# A minibinder against a bacterial 4Fe-4S ferredoxin-type protein

A phenylalanine on a loop marked the centre of the binding site on the target, a bacterial 4Fe-4S ferredoxin-type domain-containing protein. All structures and binding effects described here were predicted by computer, and none was measured.

Target sequence: MTDQNPKPDVSEEKPEKAEVKNEPKAKYQYDGKTPPLNIFLHWCKACNICIAFCPHKVLEPDRDGKPILVHPEKCTQCAMCWLHCPDFAITSNYK

Starting binder sequence: GKKEELLKILKKQHKSFIEKASDMGFDLSEYEDIADSDDWDELADSLKEMIDKVKDSDNKEAKELAENASKFLDTKEELVDKS

This is the structural model for those sequences.
Amino acid sequence: MTDQNPKPDVSEEKPEKAEVKNEPKAKYQYDGKTPPLNIFLHWCKACNICIAFCPHKVLEPDRDGKPILVHPEKCTQCAMCWLHCPDFAITSNYK
Amino acid sequence: GKKEELLKILKKQHKSFIEKASDMGFDLSEYEDIADSDDWDELADSLKEMIDKVKDSDNKEAKELAENASKFLDTKEELVDKS
């Protein structure tokens, strides 16, 4: 009965098209798939500013000091991290 | 307060844009003196001018730089207009 098929055939899963256009203009909510932030590691200088300014501790340093999204579900899109990134290395996926 | 903190970052971003664009072949040295300004609007307008010079490049990395810097300025409008 395992070919009831939600599992491996999910490679053809309908990606959520990410089209929530029919919904009202909603406040941001993490969907478990799209990361709330894009981090351009090749521009990142590992300055720790974004990690220090995040009020919800969404980011932690990796072994090179560059930010990892460890709690993406806690991101509120408050802009503290990308506003303070001197190297334009962080952007929002929703703004 | 918070605007003073954001001004410090805007100054650093202004310098970083010039440096990154220089690595991509753009000469933005005419904007280097503005990077020491304490005038938020002067710095933001300068960054907008530099973005306009870079955004039409056929260099993909330069387009990404211009897009990221533009998103920063959009957020600036949201925060400053609320104050």
């Amino acid at each position: 009965m395992t070919d009831q098929n939600p599992k491996p055939d999910v490679s053809e899963e309908k990606p959520e098209k990410a089209e929530v256009k029919n919904e009202p203009k909603a406040k941001y909510q993490y969907d478990g798939k799209t990361p709330p932030l894009n981090i351009f590691l090749h521009w990142c200088k590992a300055c720790n500013i974004c990690i220090a300014f995040c009020p919800h501790k969404v980011l932690e340093p990796d072994r090179d000091g560059k930010p990892i999204l460890v709690h993406p579900e806690k991101c509120t899109q408050c802009a503290m991290c990308w506003l303070h990134c001197p190297d334009f290395a962080i952007t929002s996926n929703y703004k | 307060g918070k605007k003073e903190e954001l001004l410090k970052i805007l100054k650093k971003q202004h310098k970083s844009f010039i440096e990154k664009a220089s690595d991509m072949g753009f000469d933005l040295s005419e904007y280097e003196d503005i990077a020491d300004s304490d005038d938020w609007d002067e710095l933001a307008d300068s960054l907008k001018e530099m973005i306009d010079k870079v955004k039409d490049s056929d260099n993909k990395e330069a387009k990404e730089l211009a897009e990221n810097a533009s998103k920063f300025l959009d957020t600036k409008e949201e925060l400053v207009d609320k104050s």

The 83-residue minibinder met that phenylalanine, Phe88, with two helices. Helix 1 ran along the target from Leu83 to Phe88, while helix 4 reached from target Trp43 and Phe40, past Phe88, to Leu83. Each round made one substitution in the parent, the best design up to that point, and was compared with it.

## The Phe88 loop and its surroundings

Round 1 changed Gln13 to Asn in helix 1. The glutamine had hydrogen-bonded to the backbone of target Cys85 and rested against Pro86 and Phe88. The design ranked about the same as the parent and was not kept. The shorter amide bonded to the backbones of both Cys85 and Pro86, but binder Ser16 lost its own bond to Pro86, so gain and loss may have cancelled.

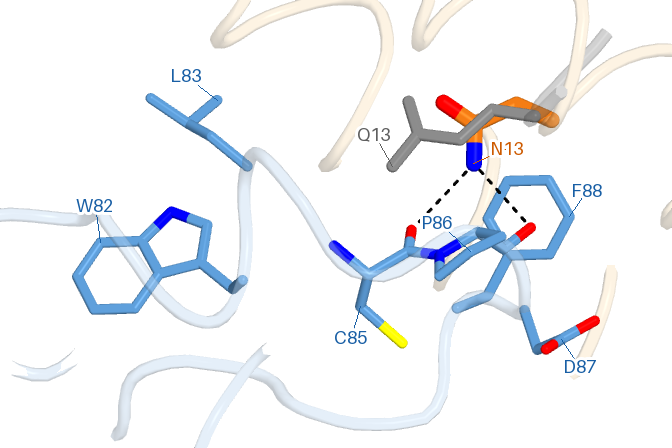
Gln13 to Asn near target Cys85, Pro86 and Phe88, with the old side chain gray, the new one orange and target residues blue. In every panel, a dashed line is a polar contact in that particular model; only those that persist from model to model count as bonds in the text.

In round 2, Leu79 to Arg replaced a helix 4 side chain that had leaned on target Leu83. The ranking hardly moved, and the parent stayed. Arginine exchanged the nonpolar contact for a hydrogen bond to the backbone of target Cys78, apparently an even trade.

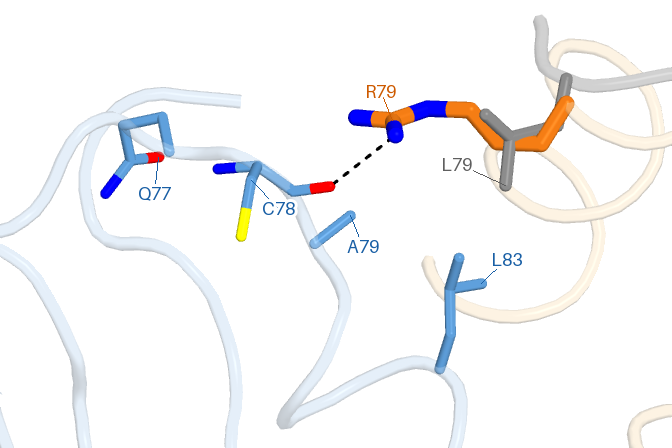
Leu79 to Arg beside target Cys78 and Leu83.

Round 3, Lys60 to Glu, reversed a charge on helix 4 that had no lasting contact with the target. It ranked level with the parent and was set aside. The glutamate also stayed clear of the target, which probably made its charge unimportant. Elsewhere, binder Lys76 met target Leu83, and binder Ser16 lost its hydrogen bond to target Asp87.

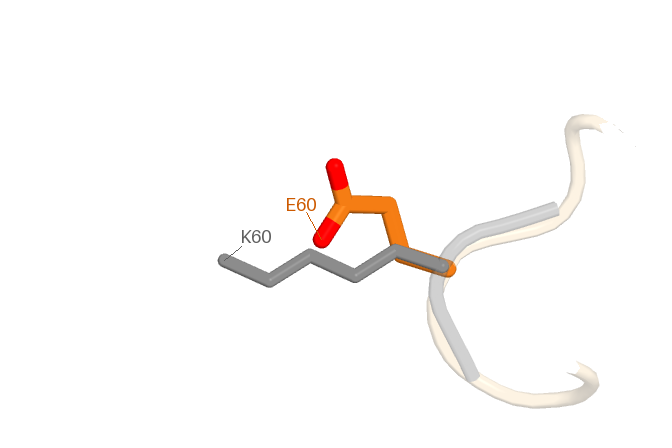
Lys60 to Glu, with no target residue near enough to be drawn.

Round 4 changed Ala69 to Met, where a methyl group on helix 4 had sat against target Phe88. This design ranked far worse and was dropped. No reliable bound arrangement emerged, so the likely explanation, too little room for methionine beside the ring, remained an inference.

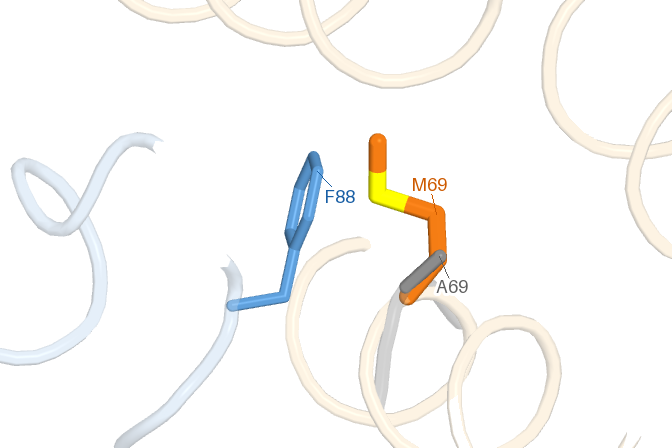
Ala69 to Met next to target Phe88.

Round 5 altered the same contact with target Phe88 through Ala69 to Phe. It too ranked far worse, and alanine stayed. The binder could not be placed with confidence. Aromatic rings can pair favorably, but only where there is space, which this position seemed to lack.

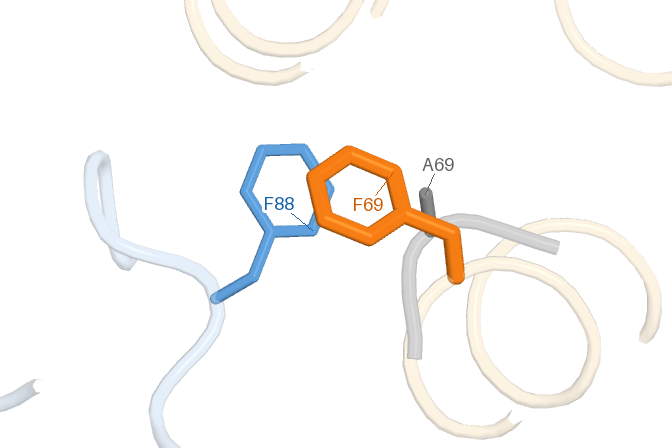
Ala69 to Phe next to target Phe88.

## The His84 and Trp43 flanks

Round 6 made Glu5 to Met near the start of helix 1, where the glutamate had lain against target His84. The ranking was essentially unchanged, so the parent remained. Methionine touched both His84 and Phe53 of the target. Its flexible, nonpolar chain suits such rings, but that brought no evident advantage here.

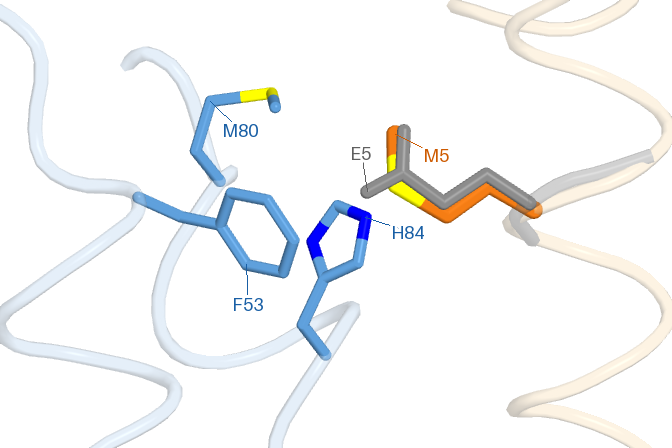
Glu5 to Met with target Phe53, Met80 and His84.

Leu65 to Trp, in round 7, enlarged a helix 4 residue that had nestled against target Trp43 and Phe88. The variant ranked worse and was discarded. Its position on the target was uncertain, perhaps because the rigid indole could not fit where leucine had.

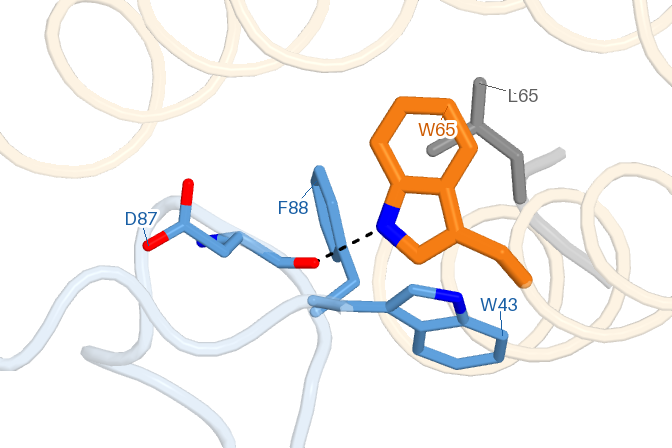
Leu65 to Trp near target Trp43 and Phe88.

Round 8 changed Asn68 to Phe on helix 4. The asparagine had touched target Phe40, Trp43 and Thr91 and hydrogen-bonded to the Phe88 backbone. The result ranked alongside the parent and was not adopted. Phenylalanine kept the side-chain contacts without the hydrogen bond, and binder Glu19 gained a salt bridge to target Lys45. That pairing or the larger nonpolar surface may have made up for the loss.

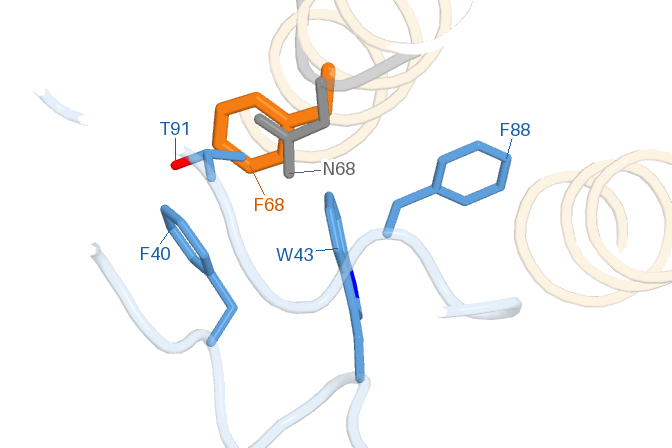
Asn68 to Phe among target Phe40, Trp43, Phe88 and Thr91.

In round 9, Leu6 to Met altered a helix 1 residue that had touched target Leu83. It ranked neither better nor worse, and leucine was retained. Methionine settled against target His84 instead, suggesting that a similarly sized nonpolar side chain could serve equally well.

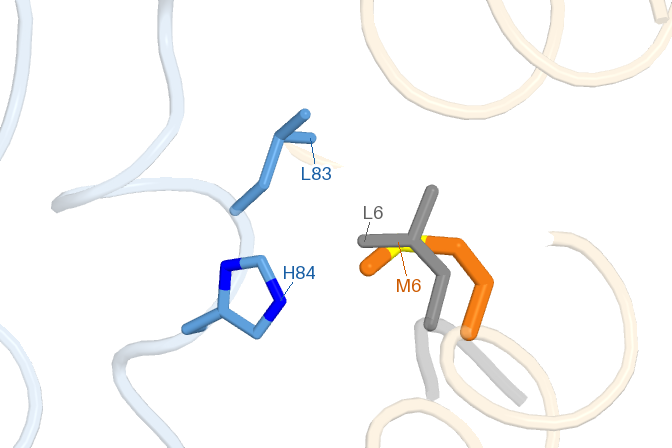
Leu6 to Met beside target Leu83 and His84.

## The stretch from Cys78 to Asp87

Round 10 changed Ser16 to Gly in helix 1. The serine had hydrogen-bonded to target Asp87 and the Pro86 backbone. The design ranked worse and was dropped. Glycine only grazed target Phe88, and binder Lys20 lost its salt bridge to Asp87, although binder Met24 and Lys76 reached target Trp43 and Leu83, respectively. The lost polar contacts and glycine's tendency to loosen helices could both have contributed.

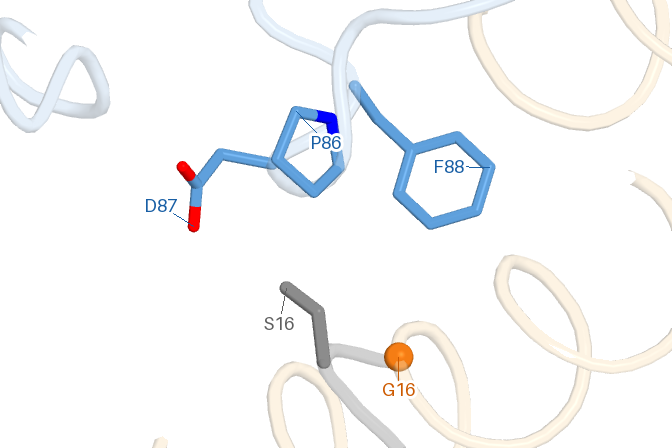
Ser16 to Gly by target Pro86, Asp87 and Phe88.

Round 11, Lys12 to Ala, shortened a helix 1 side chain that had lain along target Pro86. The ranking held steady, with no change of parent. Alanine scarcely reached the proline, which suggested that this contact contributed little.

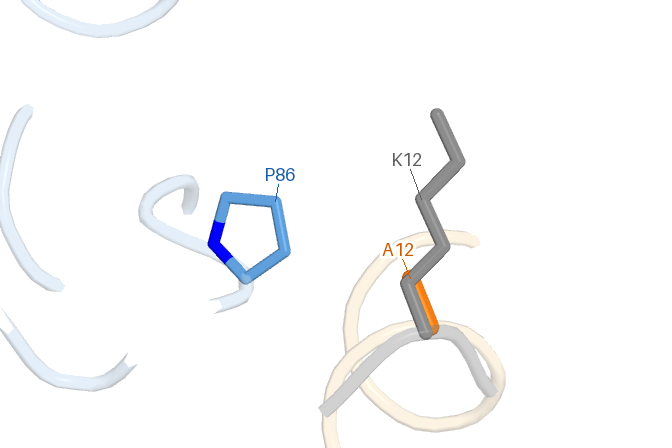
Lys12 to Ala opposite target Pro86.

Round 12 changed Leu79 to Lys, again at the helix 4 contact with target Leu83. This ranked about even with the parent and was not kept. The lysine still touched Leu83 and hydrogen-bonded to the target Cys78 backbone, while binder Glu61 lost its bond to target Trp43. As with arginine, the position appeared tolerant of a long, charged side chain.

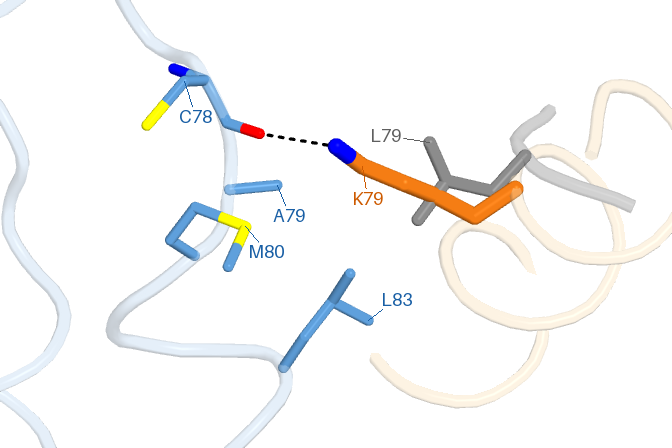
Leu79 to Lys near target Cys78 and Leu83.

In round 13 the substitution was Lys20 to Arg. This helix 1 lysine had touched target Trp43 and formed a salt bridge with Asp87, close to the like charge of target Lys45. The two designs ranked similarly, and lysine stayed. Arginine preserved both charge relationships, probably explaining the tie. Binder Met24 took over contact with Trp43, while binder Ser16 lost its hydrogen bonds to the target.

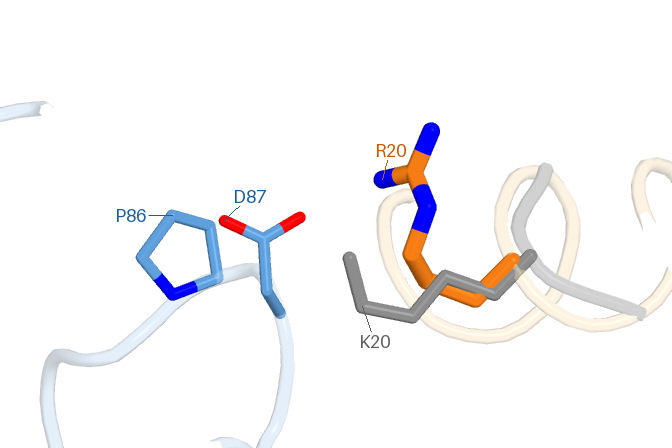
Lys20 to Arg near target Pro86 and Asp87, with the old binder laid onto the new pose.

Round 14 changed Ser16 to Met, replacing the serine that had bonded to target Pro86 and Asp87. The variant ranked far worse and was discarded. No dependable complex was predicted. Since methionine cost more than glycine had, crowding against the loop was a plausible addition to the loss of the hydroxyl.

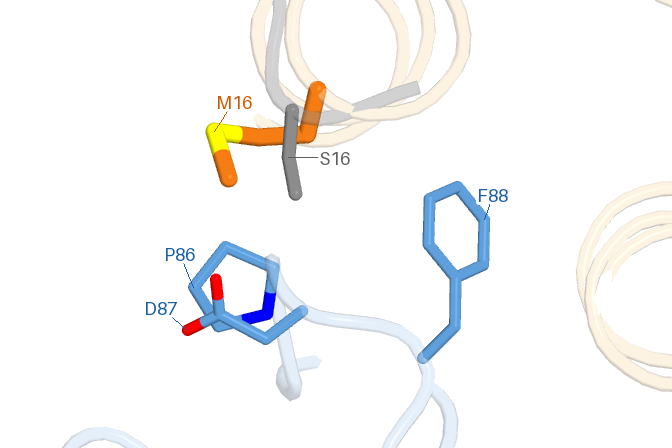
Ser16 to Met by target Pro86, Asp87 and Phe88.

## Either side of Phe88

Round 15 changed Asn68 to Arg, where asparagine had contacted target Phe40, Trp43 and Thr91 and bonded to the Phe88 backbone. The design ranked far better and became the parent. Arginine left Phe40 but kept the other contacts, including the hydrogen bond, and also pressed against Phe88. Its long chain and polar tip probably combined packing and bonding in a way that phenylalanine could not. Elsewhere, binder Lys71 bonded to the backbone of target Lys95, and binder Ser16 and Met24 settled against target Asp87 and Trp43, respectively.

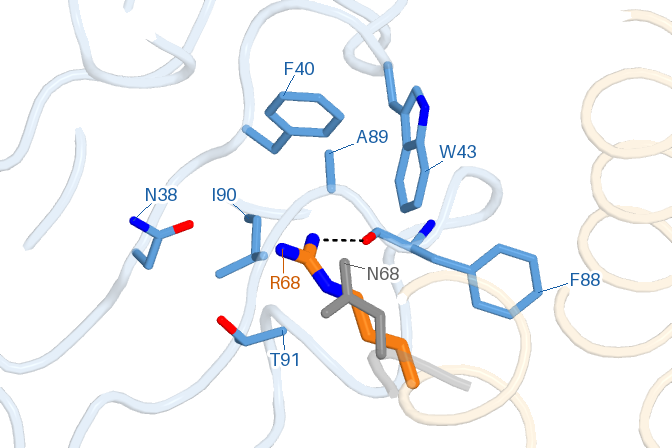
Asn68 to Arg among target Phe40, Trp43, Phe88 and Thr91.

Round 16 introduced Ser16 to Arg into the Arg68 parent, whose serine had bonded to target Asp87 and the Pro86 backbone. It ranked far worse, so serine stayed. Arginine lay against Pro86 without those bonds, and binder Lys12 and Gln13 lost contact with that proline. Despite new contacts from binder Arg68 to target Asn38 and Phe40, the bulk seemed to disturb how helix 1 sat on the loop.

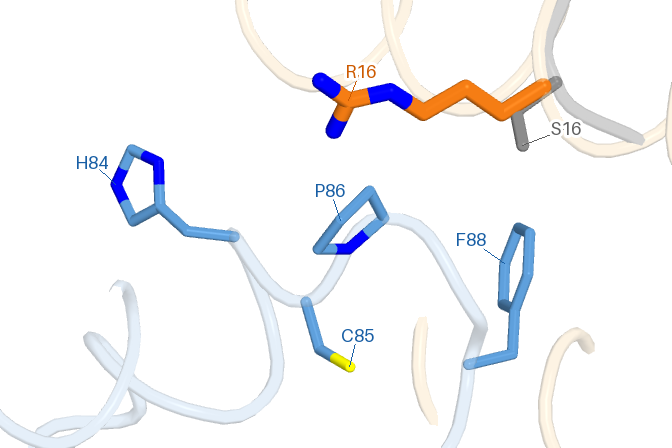
Ser16 to Arg near target Pro86 and Phe88, with the old binder laid onto the new pose.

Round 17 repeated Gln13 to Asn, now alongside Arg68. Here the glutamine had bonded to the backbones of target Leu83 and Cys85 and touched Pro86 and Phe88. The substitution ranked better and was carried forward. Asparagine bonded to the Cys85 and Pro86 backbones and remained against Phe88. These were the same contacts as in round 1, but no loss elsewhere accompanied them, which may explain the different outcome.

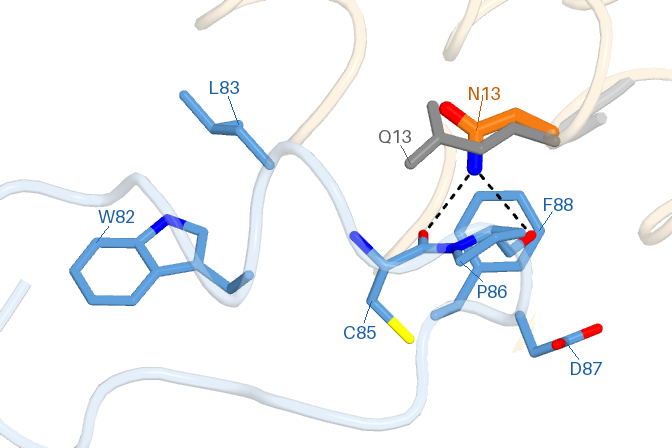
Gln13 to Asn with target Leu83, Cys85, Pro86 and Phe88.

Round 18 changed Leu6 to Ser in the parent carrying Asn13 and Arg68, where the leucine had only brushed target His84. The result ranked far worse and was dropped. Serine made no persistent target contact, and binder Lys71 lost its bond to target Lys95. The contacts hardly explained so large a fall. Since methionine had been tolerated, nonpolar bulk here may have supported the binder's own fold.

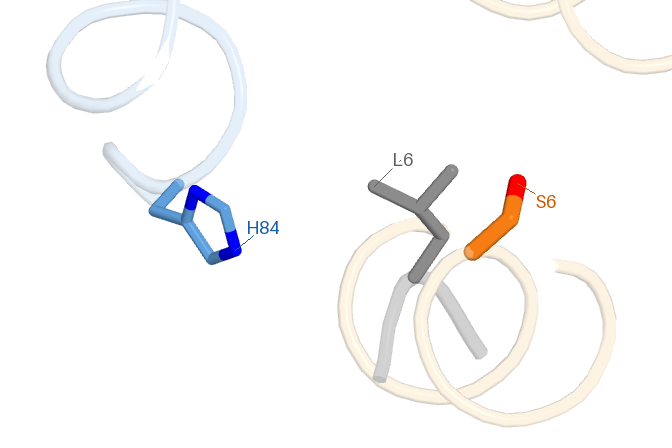
Leu6 to Ser near target His84.

Round 19 made Ala69 to Met in that same parent, with the alanine still against target Phe88. Once again it ranked far worse and was not kept. This time methionine was modelled touching Phe88, but helix 1 contacts shifted: binder Glu5 lost target His84 and binder Lys12 lost Pro86, while binder Ile9 and Asn13 gained target Leu83. The added bulk probably pushed the binder into a less favorable fit.

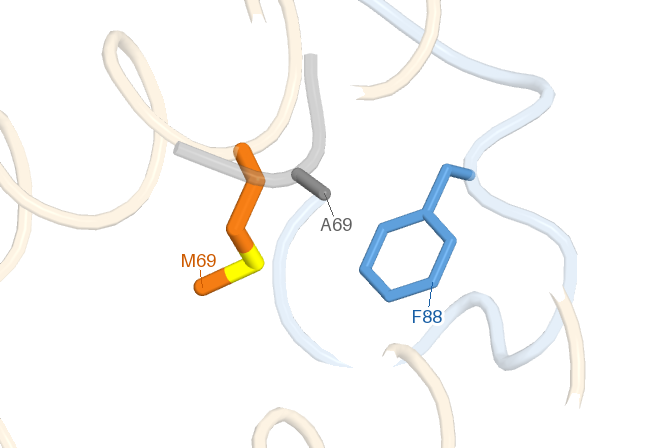
Ala69 to Met beside target Phe88.

## The whole interface

The best design came from round 17 and carried Asn68 to Arg and Gln13 to Asn. It ranked far better than the starting binder, and its interface was predicted with confidence.

Final binder sequence: GKKEELLKILKKNHKSFIEKASDMGFDLSEYEDIADSDDWDELADSLKEMIDKVKDSDNKEAKELAERASKFLDTKEELVDKS

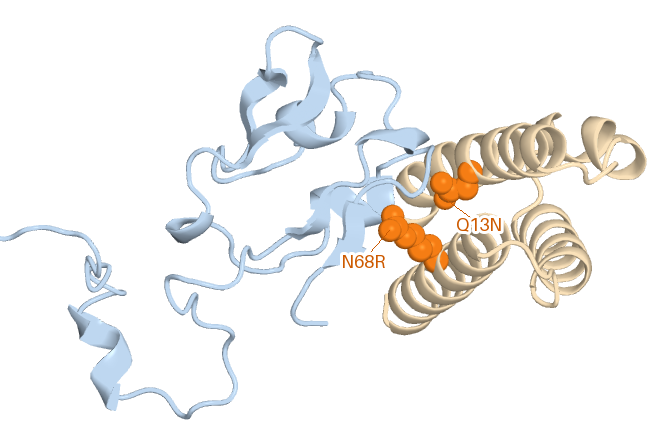
The final complex, with the target pale blue, the binder pale orange and the substituted side chains, Asn13 and Arg68, as orange spheres.

## What the target wanted from a binder

The predictions favored a close fit around target Phe88, with hydrogen bonds to the backbone of its loop. At binder position 68 they favored arginine, which offered both packing and bonding. At position 13 they favored the short amide of asparagine, though only once Arg68 was present. Small side chains were preferred against the loop: alanine at 69, and serine at 16, where size may have mattered as much as any particular hydrogen bond. Leucine suited position 65, against target Trp43 and Phe88, and position 6 appeared to need a sizeable nonpolar residue. Binder Phe17 and Phe72 also lined Phe88 in the final model but were never varied.

The substitutions tried at binder positions 5, 12, 20, 60 and 79 made little difference to predicted binding. The changes to avoid, according to the predictions, were bulk at 16 or 69, glycine at 16, tryptophan at 65 and a small polar residue at 6.